# Reading the interface between a minibinder and a bacterial sigma factor

The starting design is an 84-residue minibinder that lays its first two helices, and the loop between them, against a mostly helical surface of a bacterial RNA polymerase sigma factor.

Target sequence: MGDFRAFYKKHRDRLFAYLMRSTGDYFLSGDILQESFTRYLEKYGKEGPNTALLYTIARNAVVDGYRKQGYDVQLFDEQEYSQHNPETHMTVREDYRRVLSAMQELSPEERDVLSLVVSSDLSYRQIARITGTSEGNVKVRVHRARVKLRKIMNTGEK

Starting binder sequence: DDEIRELVGEMVSAIQSAIAARRKGESEEEIVKRAVRRLKVLFKAMDVSDEELKELLERLEKAAKKSGNPLFKRVVERFKKEVQ

Predicted starting complex, target first:
Amino acid sequence: MGDFRAFYKKHRDRLFAYLMRSTGDYFLSGDILQESFTRYLEKYGKEGPNTALLYTIARNAVVDGYRKQGYDVQLFDEQEYSQHNPETHMTVREDYRRVLSAMQELSPEERDVLSLVVSSDLSYRQIARITGTSEGNVKVRVHRARVKLRKIMNTGEK
Amino acid sequence: DDEIRELVGEMVSAIQSAIAARRKGESEEEIVKRAVRRLKVLFKAMDVSDEELKELLERLEKAAKKSGNPLFKRVVERFKKEVQ
């Protein structure tokens, strides 16, 4: 029990960052975050802390569950805007928003592996397993993604 | 006390996320059930004492009143019934 609270606190913000980089959608990321920890905890009793499991659950929700089911989230609901106070939460992260926008210009495969690499402590072997590719391919995709991201960010600065 | 305030914050976030990220074809009852499930999991994970439960429920009820959202209120009321 104490182990889960420490695990949750350690990974909550990192998982949210991963989801934001992957989806670019604040409300969708919040929903997947909470669902991922819920599903993780339901399975937790036998195996102890397992970061790879958490990210597998979250990635599957991004790829399979919410997109394929026609998930309908509106970005600028005035009622939701007032309740969440987006100015306080989102304005502080202006540099973060530029990165998120640039992430959405990457190919899905590049964004997938880069989001995992920069947001988690997962090894390339674990990331390869989660994404269904080889370690070598993860390295290639990460390299290409970083190069492409730098070009996008530099062009935007002009 | 700080731990209960943090738990309340996480529960409020879980409710707001469930409501804001309404799934296609999901009824209000399905939203409420999904949110309550999330609260029950967080509650189980935190090993809340009887004294802490009283404070938790008071803070959640205050948050529900402040929200003015009927679904938020329904979630809190149902959660309260299920943990007592």
């Amino acid at each position: 029990m104490g182990d889960f609270r420490a695990f949750y606190k350690k990974h909550r913000d990192r998982l949210f960052a991963y989801l934001m980089r992957s989806t670019g959608d604040y409300f969708l990321s919040g929903d997947i975050l909470q669902e991922s920890f819920t599903r993780y905890l339901e399975k937790y009793g036998k195996e102890g802390p397992n970061t790879a499991l958490l990210y597998t659950i979250a990635r599957n929700a991004v790829v399979d569950g919410y997109r394929k089911q026609g998930y309908d989230v509106q970005l600028f609901d005035e009622q939701e805007y007032s309740q969440h106070n987006p100015e306080t939460h989102m304005t502080v992260r202006e540099d973060y928003r530029r990165v998120l926008s640039a992430m959405q210009e990457l190919s899905p495969e590049e964004r997938d592996v880069l989001s995992l690499v920069v947001s988690s402590d997962l090894s390339y072997r674990q990331i390869a397993r989660i994404t269904g590719t080889s370690e070598g391919n993860v390295k290639v995709r990460v390299h290409r993604a970083r190069v492409k991201l730098r070009k996008i960010m530099n062009t935007g600065e002009k | 006390d700080d731990e209960i305030r943090e738990l309340v914050g996480e529960m409020v976030s879980a409710i707001q996320s469930a409501i804001a990220a309404r799934r296609k074809g999901e009824s209000e009852e399905e939203i409420v059930k999904r949110a309550v499930r999330r609260l029950k999991v967080l509650f189980k994970a935190m090993d809340v004492s009887d004294e802490e439960l009283k404070e938790l429920l008071e803070r959640l009820e205050k948050a529900a009143k402040k929200s003015g959202n009927p679904l938020f209120k329904r979630v809190v009321e149902r959660f309260k019934k299920e943990v007592q």

At one end of the interface, binder E6 and E10 pair with the target's basic R5, K9 and R12. At the other, binder R23, R34, R37 and R38 face an acidic patch made of target D31, E35 and E42. Nonpolar contacts join in: binder A20 rests against target F27, while binder V41 and A45 cover target F4, T38 and L41.

Every structure and binding change here is a computer prediction, not an experimental observation. Each variant is made from, and compared with, the best design so far, called the template.

## The loop and the end of helix 1

What is the predicted effect on binding of swapping R to Q at position 23?

None. Binder R23 forms salt bridges with target D31 and E35 and leans on Y71, whereas Q23 meets only target K68. Those salt bridges seem dispensable, perhaps because other binder arginines serve the same acids. The starting design remains the template.

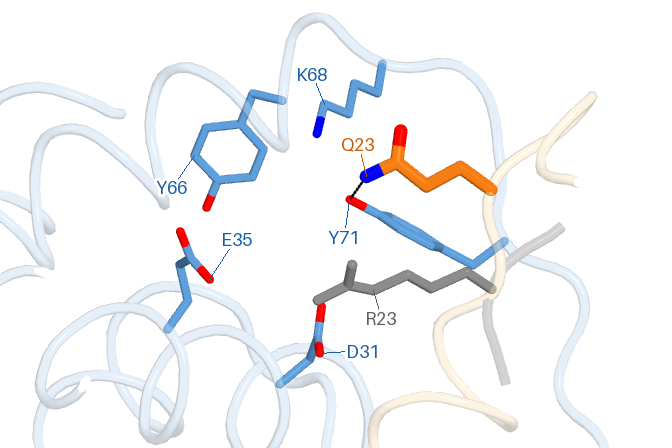
R to Q at position 23, with the old side chain in gray, the new one in orange, and target residues including D31, E35, K68 and Y71 in blue. Here and below, any dashes link polar atoms that lie close in one sampled model; the text follows the consensus of the predictions, so the two can differ.

Is A to P at position 20 bad news for binding?

No, the prediction is neutral. Either residue lies against target F27. Proline often disturbs a helix, but this position is at the end of helix 1, where it may cost little. The swap is not kept.

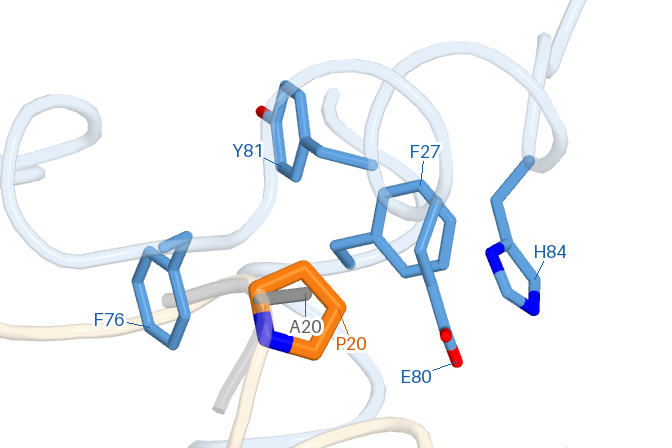
A to P at position 20, with target F27, E80 and Y81.

## Helix 2 beside target T38

Would a variant with V to R at position 41 bind less well than the template?

Yes, it is predicted to bind less well. Binder V41 sits against target T38 and L41. Arginine keeps T38 and adds a salt bridge to target E42, but gives up L41, and binder R37 loses its own contact with T38. A new charge pair apparently does not repay the loss of a compact fit, and valine stays.

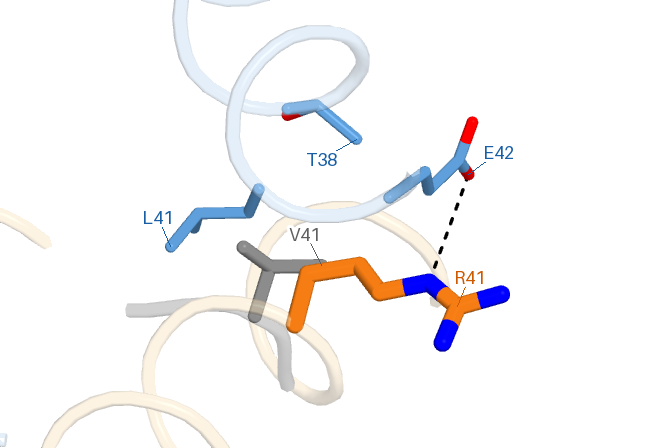
V to R at position 41, with target T38, L41 and E42.

Does V to G at position 41 leave affinity intact?

No, predicted affinity drops. With no side chain, glycine loses target T38 and only grazes target L41. It may also loosen the helix. Together with the arginine result, this suggests that the position needs a side chain of modest size. The template is unchanged.

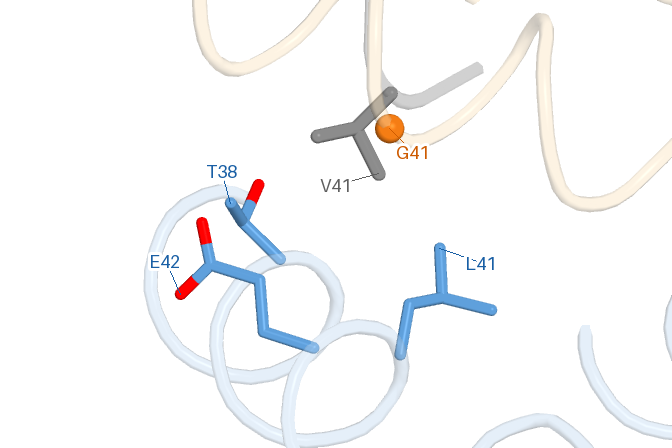
V to G at position 41, with target T38, L41 and E42.

## Around target F27 and D31

Do A to D at position 21, R to Y at position 23 and R to L at position 34 together weaken or strengthen the binder's grip?

They weaken it greatly in the prediction, and are dropped. In the template, all three positions contact target D31. The variant cannot be placed reliably on the target, so its contacts are unknown. Removing positive charges while adding a negative one beside an acidic patch is a plausible cause, though no single swap can be blamed.

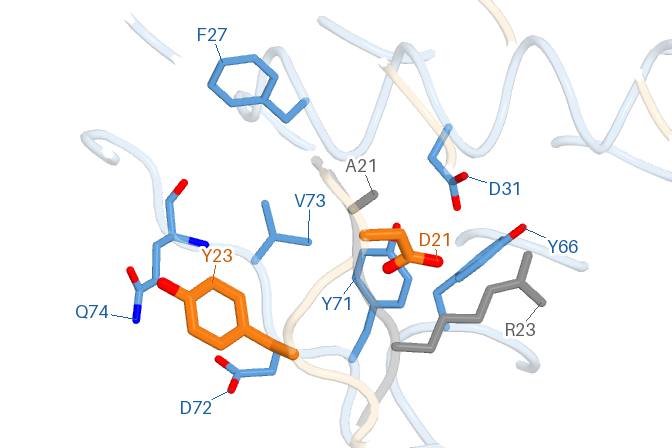
R to Y at position 23 and A to D at position 21, with the variant laid onto the earlier design's pose near target F27, D31 and Y71.

What verdict describes the computed consequence of A to K at position 20?

Improvement. Lysine preserves the contact with target F27 and reaches target E80 to form a salt bridge. Its build suits the spot, with a hydrocarbon stem that can lie along a ring and a charged tip that can meet an acid. K20 joins the template.

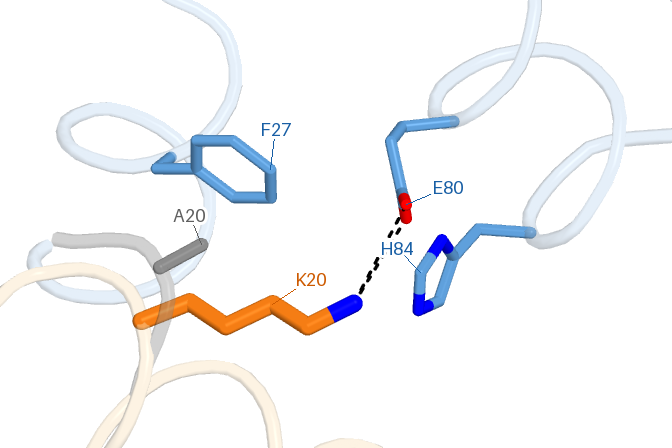
A to K at position 20, with target F27, E80 and H84.

Does R to Y at position 38 spell trouble for binding?

No, predicted binding rises. Binder R38 forms salt bridges with target D31 and E35. Tyrosine replaces these with hydrogen bonds, keeps the bond to the D31 backbone, and lies against D31, Q34 and E35. Elsewhere, binder V41 gains contact with target F4. A rigid ring with a polar tip may fit this surface better than a flexible charge does. Y38 is carried forward.

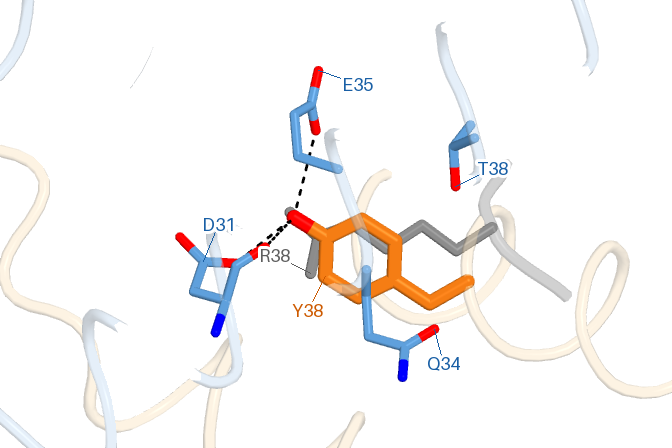
R to Y at position 38, with target D31, Q34, E35 and T38.

Would combining S to P at position 13, K to R at position 20 and R to H at position 34 give a poorer binder than the template?

Yes, a far poorer one by prediction. Position 13 has no lasting target contact before or after, and R20 meets target F27 as lysine does. H34, however, loses the salt bridge to target D31. That loss could matter, as could a proline within helix 1, but the effects cannot be separated. None of the swaps is kept.

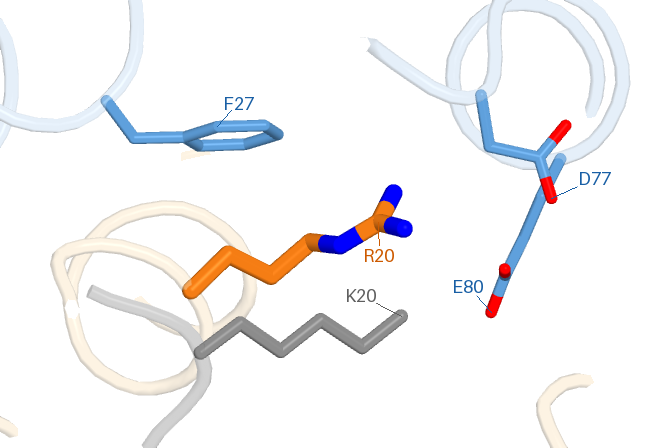
K to R at position 20, with target F27, D77 and E80.

## The aromatic patches around target Y8 and F27

Does affinity survive E to A at position 3, L to I at position 42 and A to R at position 45?

Not fully: computed affinity falls. Binder A3 loses the salt bridge to target R5, and position 42 trades target Y8 for Q34. Binder R45 leaves target F4 for R5, Y8 and K9. Although it hydrogen-bonds to R5 through the backbone, it brings positive charge to a basic patch, which may contribute to the decline. The template stands.

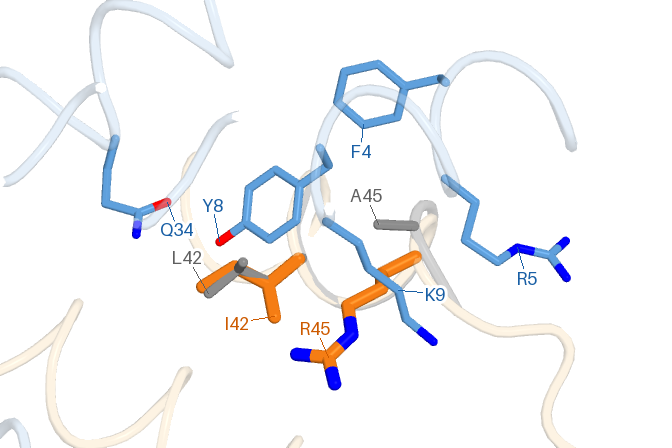
A to R at position 45 and L to I at position 42, with target F4, R5, Y8, K9 and Q34.

Is the grip weaker or stronger with K to R at position 24, A to L at position 45 and D to N at position 47?

Much weaker, as modelled, so the variant is set aside. Binder R24 hydrogen-bonds to the backbone of target G70, L45 reaches target R5 and Y8 as well as F4, and position 47 makes no consistent contact either way. These local changes do not explain the large drop. Farther off, binder Y38 loses its hydrogen bonds to target D31, which may signal a less favorable seating.

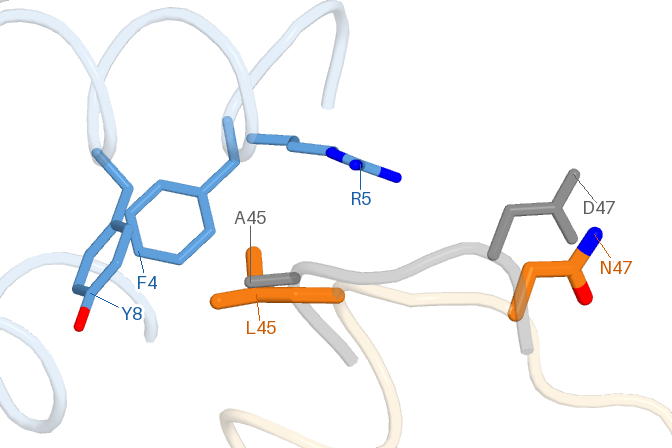
A to L at position 45 and D to N at position 47, with target F4, R5 and Y8.

What is predicted for S to F at position 13, V to T at position 41 and M to F at position 46?

Improvement. Where binder S13 has no regular partner, F13 nestles among target F16, Y26, F27 and G30. Binder T41, similar in size to valine, contacts target F4, F37 and T38 and hydrogen-bonds to T38. Binder F46 lies against target Y8 and K9 in place of R5. Covering the aromatic patch is an attractive explanation, but the credit belongs to the set, and all three swaps enter the template.

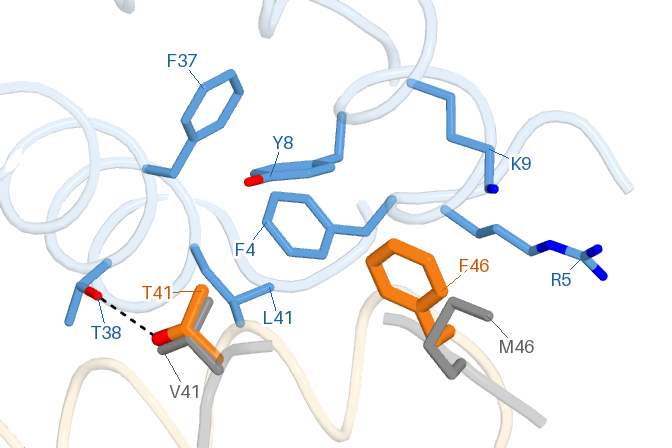
V to T at position 41 and M to F at position 46, with target F4, Y8, K9, F37 and T38.

## The center of the interface and its flanks

Is it bad news to combine S to F at position 17, A to W at position 21 and Y to S at position 38?

Yes, predicted binding suffers badly. Binder F17 and W21 add contacts with target Y26 and L28 respectively, but S38 merely brushes target Q34 and T38 and lacks tyrosine's hydrogen bonds. The binder shifts, and its F13 comes away from target F16, Y26 and F27. The new contacts seem to come at the price of better ones, and the template is retained.

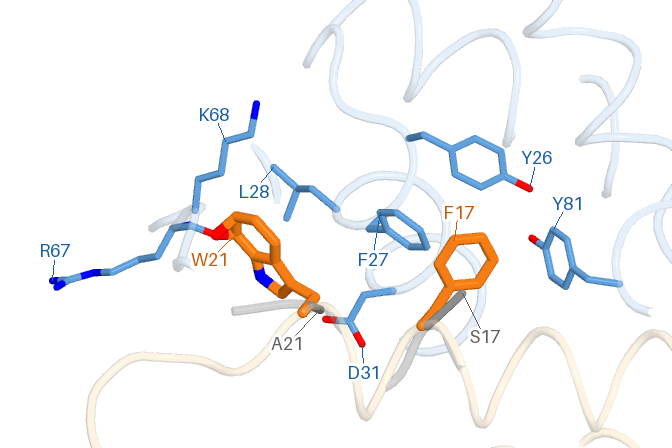
A to W at position 21 and S to F at position 17, with the old binder laid onto the new pose near target Y26, F27, L28 and D31.

Would E to D at position 10, F to M at position 46 and K to E at position 62 make the design bind less well?

No, it is expected to bind about as well. Binder D10 preserves the hydrogen bond to target Y8 and the salt bridge to R12. M46 keeps target K9 while losing Y8, and position 62, on helix 3, does not engage the target. In this combination, a ring at position 46 appears optional. The template does not change.

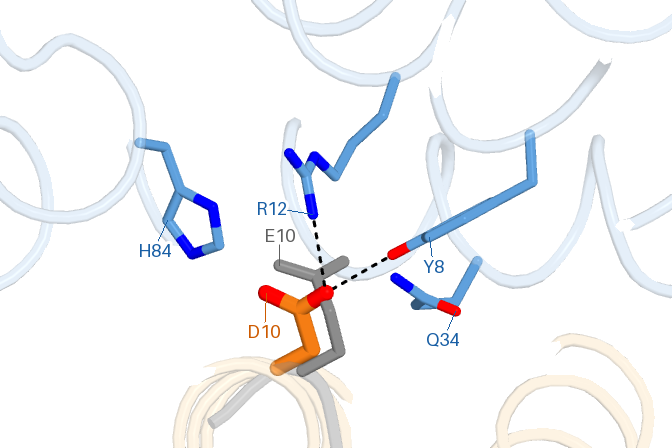
E to D at position 10, with target Y8, R12 and Q34.

Is affinity intact after F to L at position 13, Y to R at position 38 and L to M at position 42?

No, modelled affinity falls steeply. Binder L13 loses the aromatic patch and only skims target L33 and Q34. R38 regains salt bridges to target D31 and E35, while M42 loses target Y8 and scarcely reaches Q34. Binder T41 also loses target F4, F37 and its hydrogen bond to T38. With several sites disturbed at once, the blame cannot be divided, and the variant is discarded.

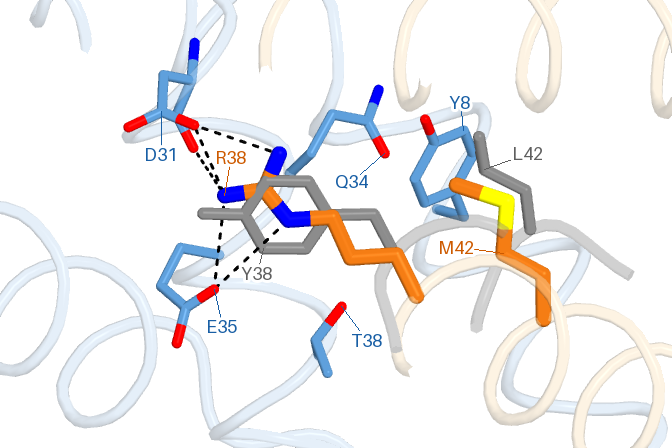
Y to R at position 38 and L to M at position 42, with target Y8, D31, Q34 and E35.

Does Y to R at position 38, on its own, weaken or strengthen the grip?

It weakens the predicted grip. Arginine pairs with target D31 and E35 but does not lie against D31 as the ring does. Binder F13 also loses target F27, and binder R23 its salt bridge to E35. Tyrosine thus wins in a second setting and stays. The decline is smaller than in the previous variant, suggesting that the swap at position 13, 42 or both adds harm there.

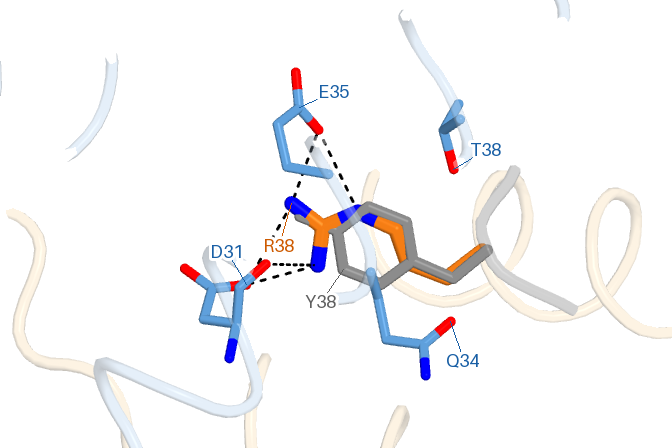
Y to R at position 38, with target D31, Q34, E35 and T38.

Which verdict sums up the predicted effect of I to V at position 31, T to A at position 41 and A to I at position 45?

None. Binder position 31 has no stable target contact with either residue. A41 still touches target T38 but loses the hydrogen bond, along with F4 and F37, while I45 adds target R5 to F4 and Y8. Gains may offset losses, or both positions may be tolerant. Either way, a larger side chain at position 45 is not always harmful. The template stays as it is.

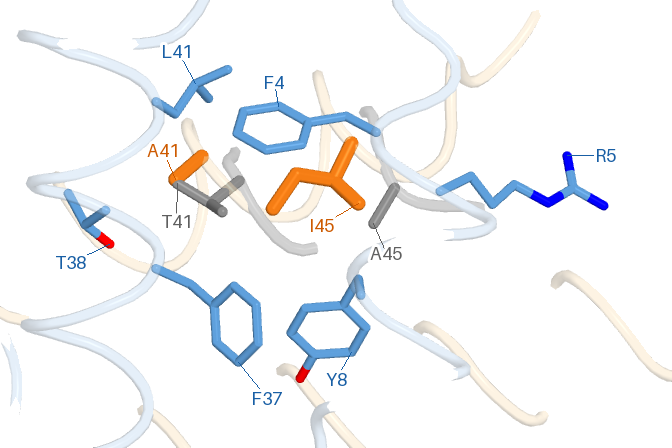
A to I at position 45 and T to A at position 41, with target F4, R5, Y8, F37 and T38.

## The whole interface

The best design carries S to F at position 13, A to K at position 20, R to Y at position 38, V to T at position 41 and M to F at position 46. It is predicted to bind far better than the starting design, and its interface is modelled with confidence.

Its sequence is: DDEIRELVGEMVFAIQSAIKARRKGESEEEIVKRAVRYLKTLFKAFDVSDEELKELLERLEKAAKKSGNPLFKRVVERFKKEVQ

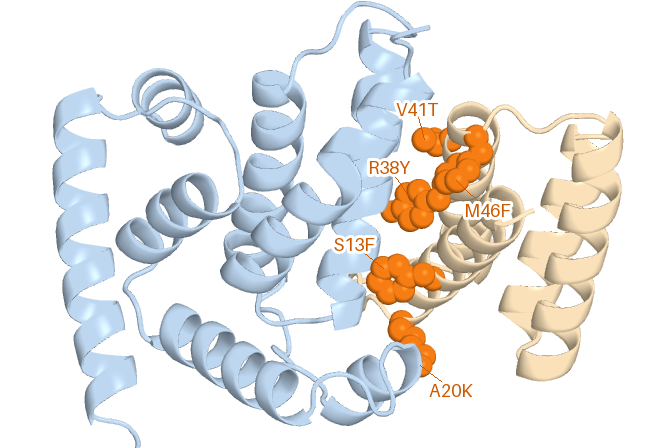
The whole final complex, with the target in pale blue, the binder in pale orange and the side chains that differ from the start as orange spheres.

The predictions favor tyrosine at binder position 38, lying over target D31, Q34 and E35 and hydrogen-bonding to D31, and lysine at position 20, spanning target F27 and E80. Single swaps support both choices. They also favor, as a group, phenylalanine at position 13 in the target's F16, Y26 and F27 patch, a compact residue such as threonine at position 41 beside target T38, and phenylalanine at position 46, where methionine also appears acceptable.

Around this core, the favored designs match charges. Acids at binder positions 3, 6 and 10 face target R5, K9 and R12, and arginines at positions 23, 34 and 37 face target D31, E35 and E42, although R23 alone can be spared in the starting design.

The predictions argue against glycine or arginine at position 41 and against returning to arginine at position 38. More tentatively, since these swaps come in groups, they disfavor serine at position 38, proline or leucine at position 13, bulky rings at positions 17 and 21, arginine at position 45, and stripping several positive charges from around target D31.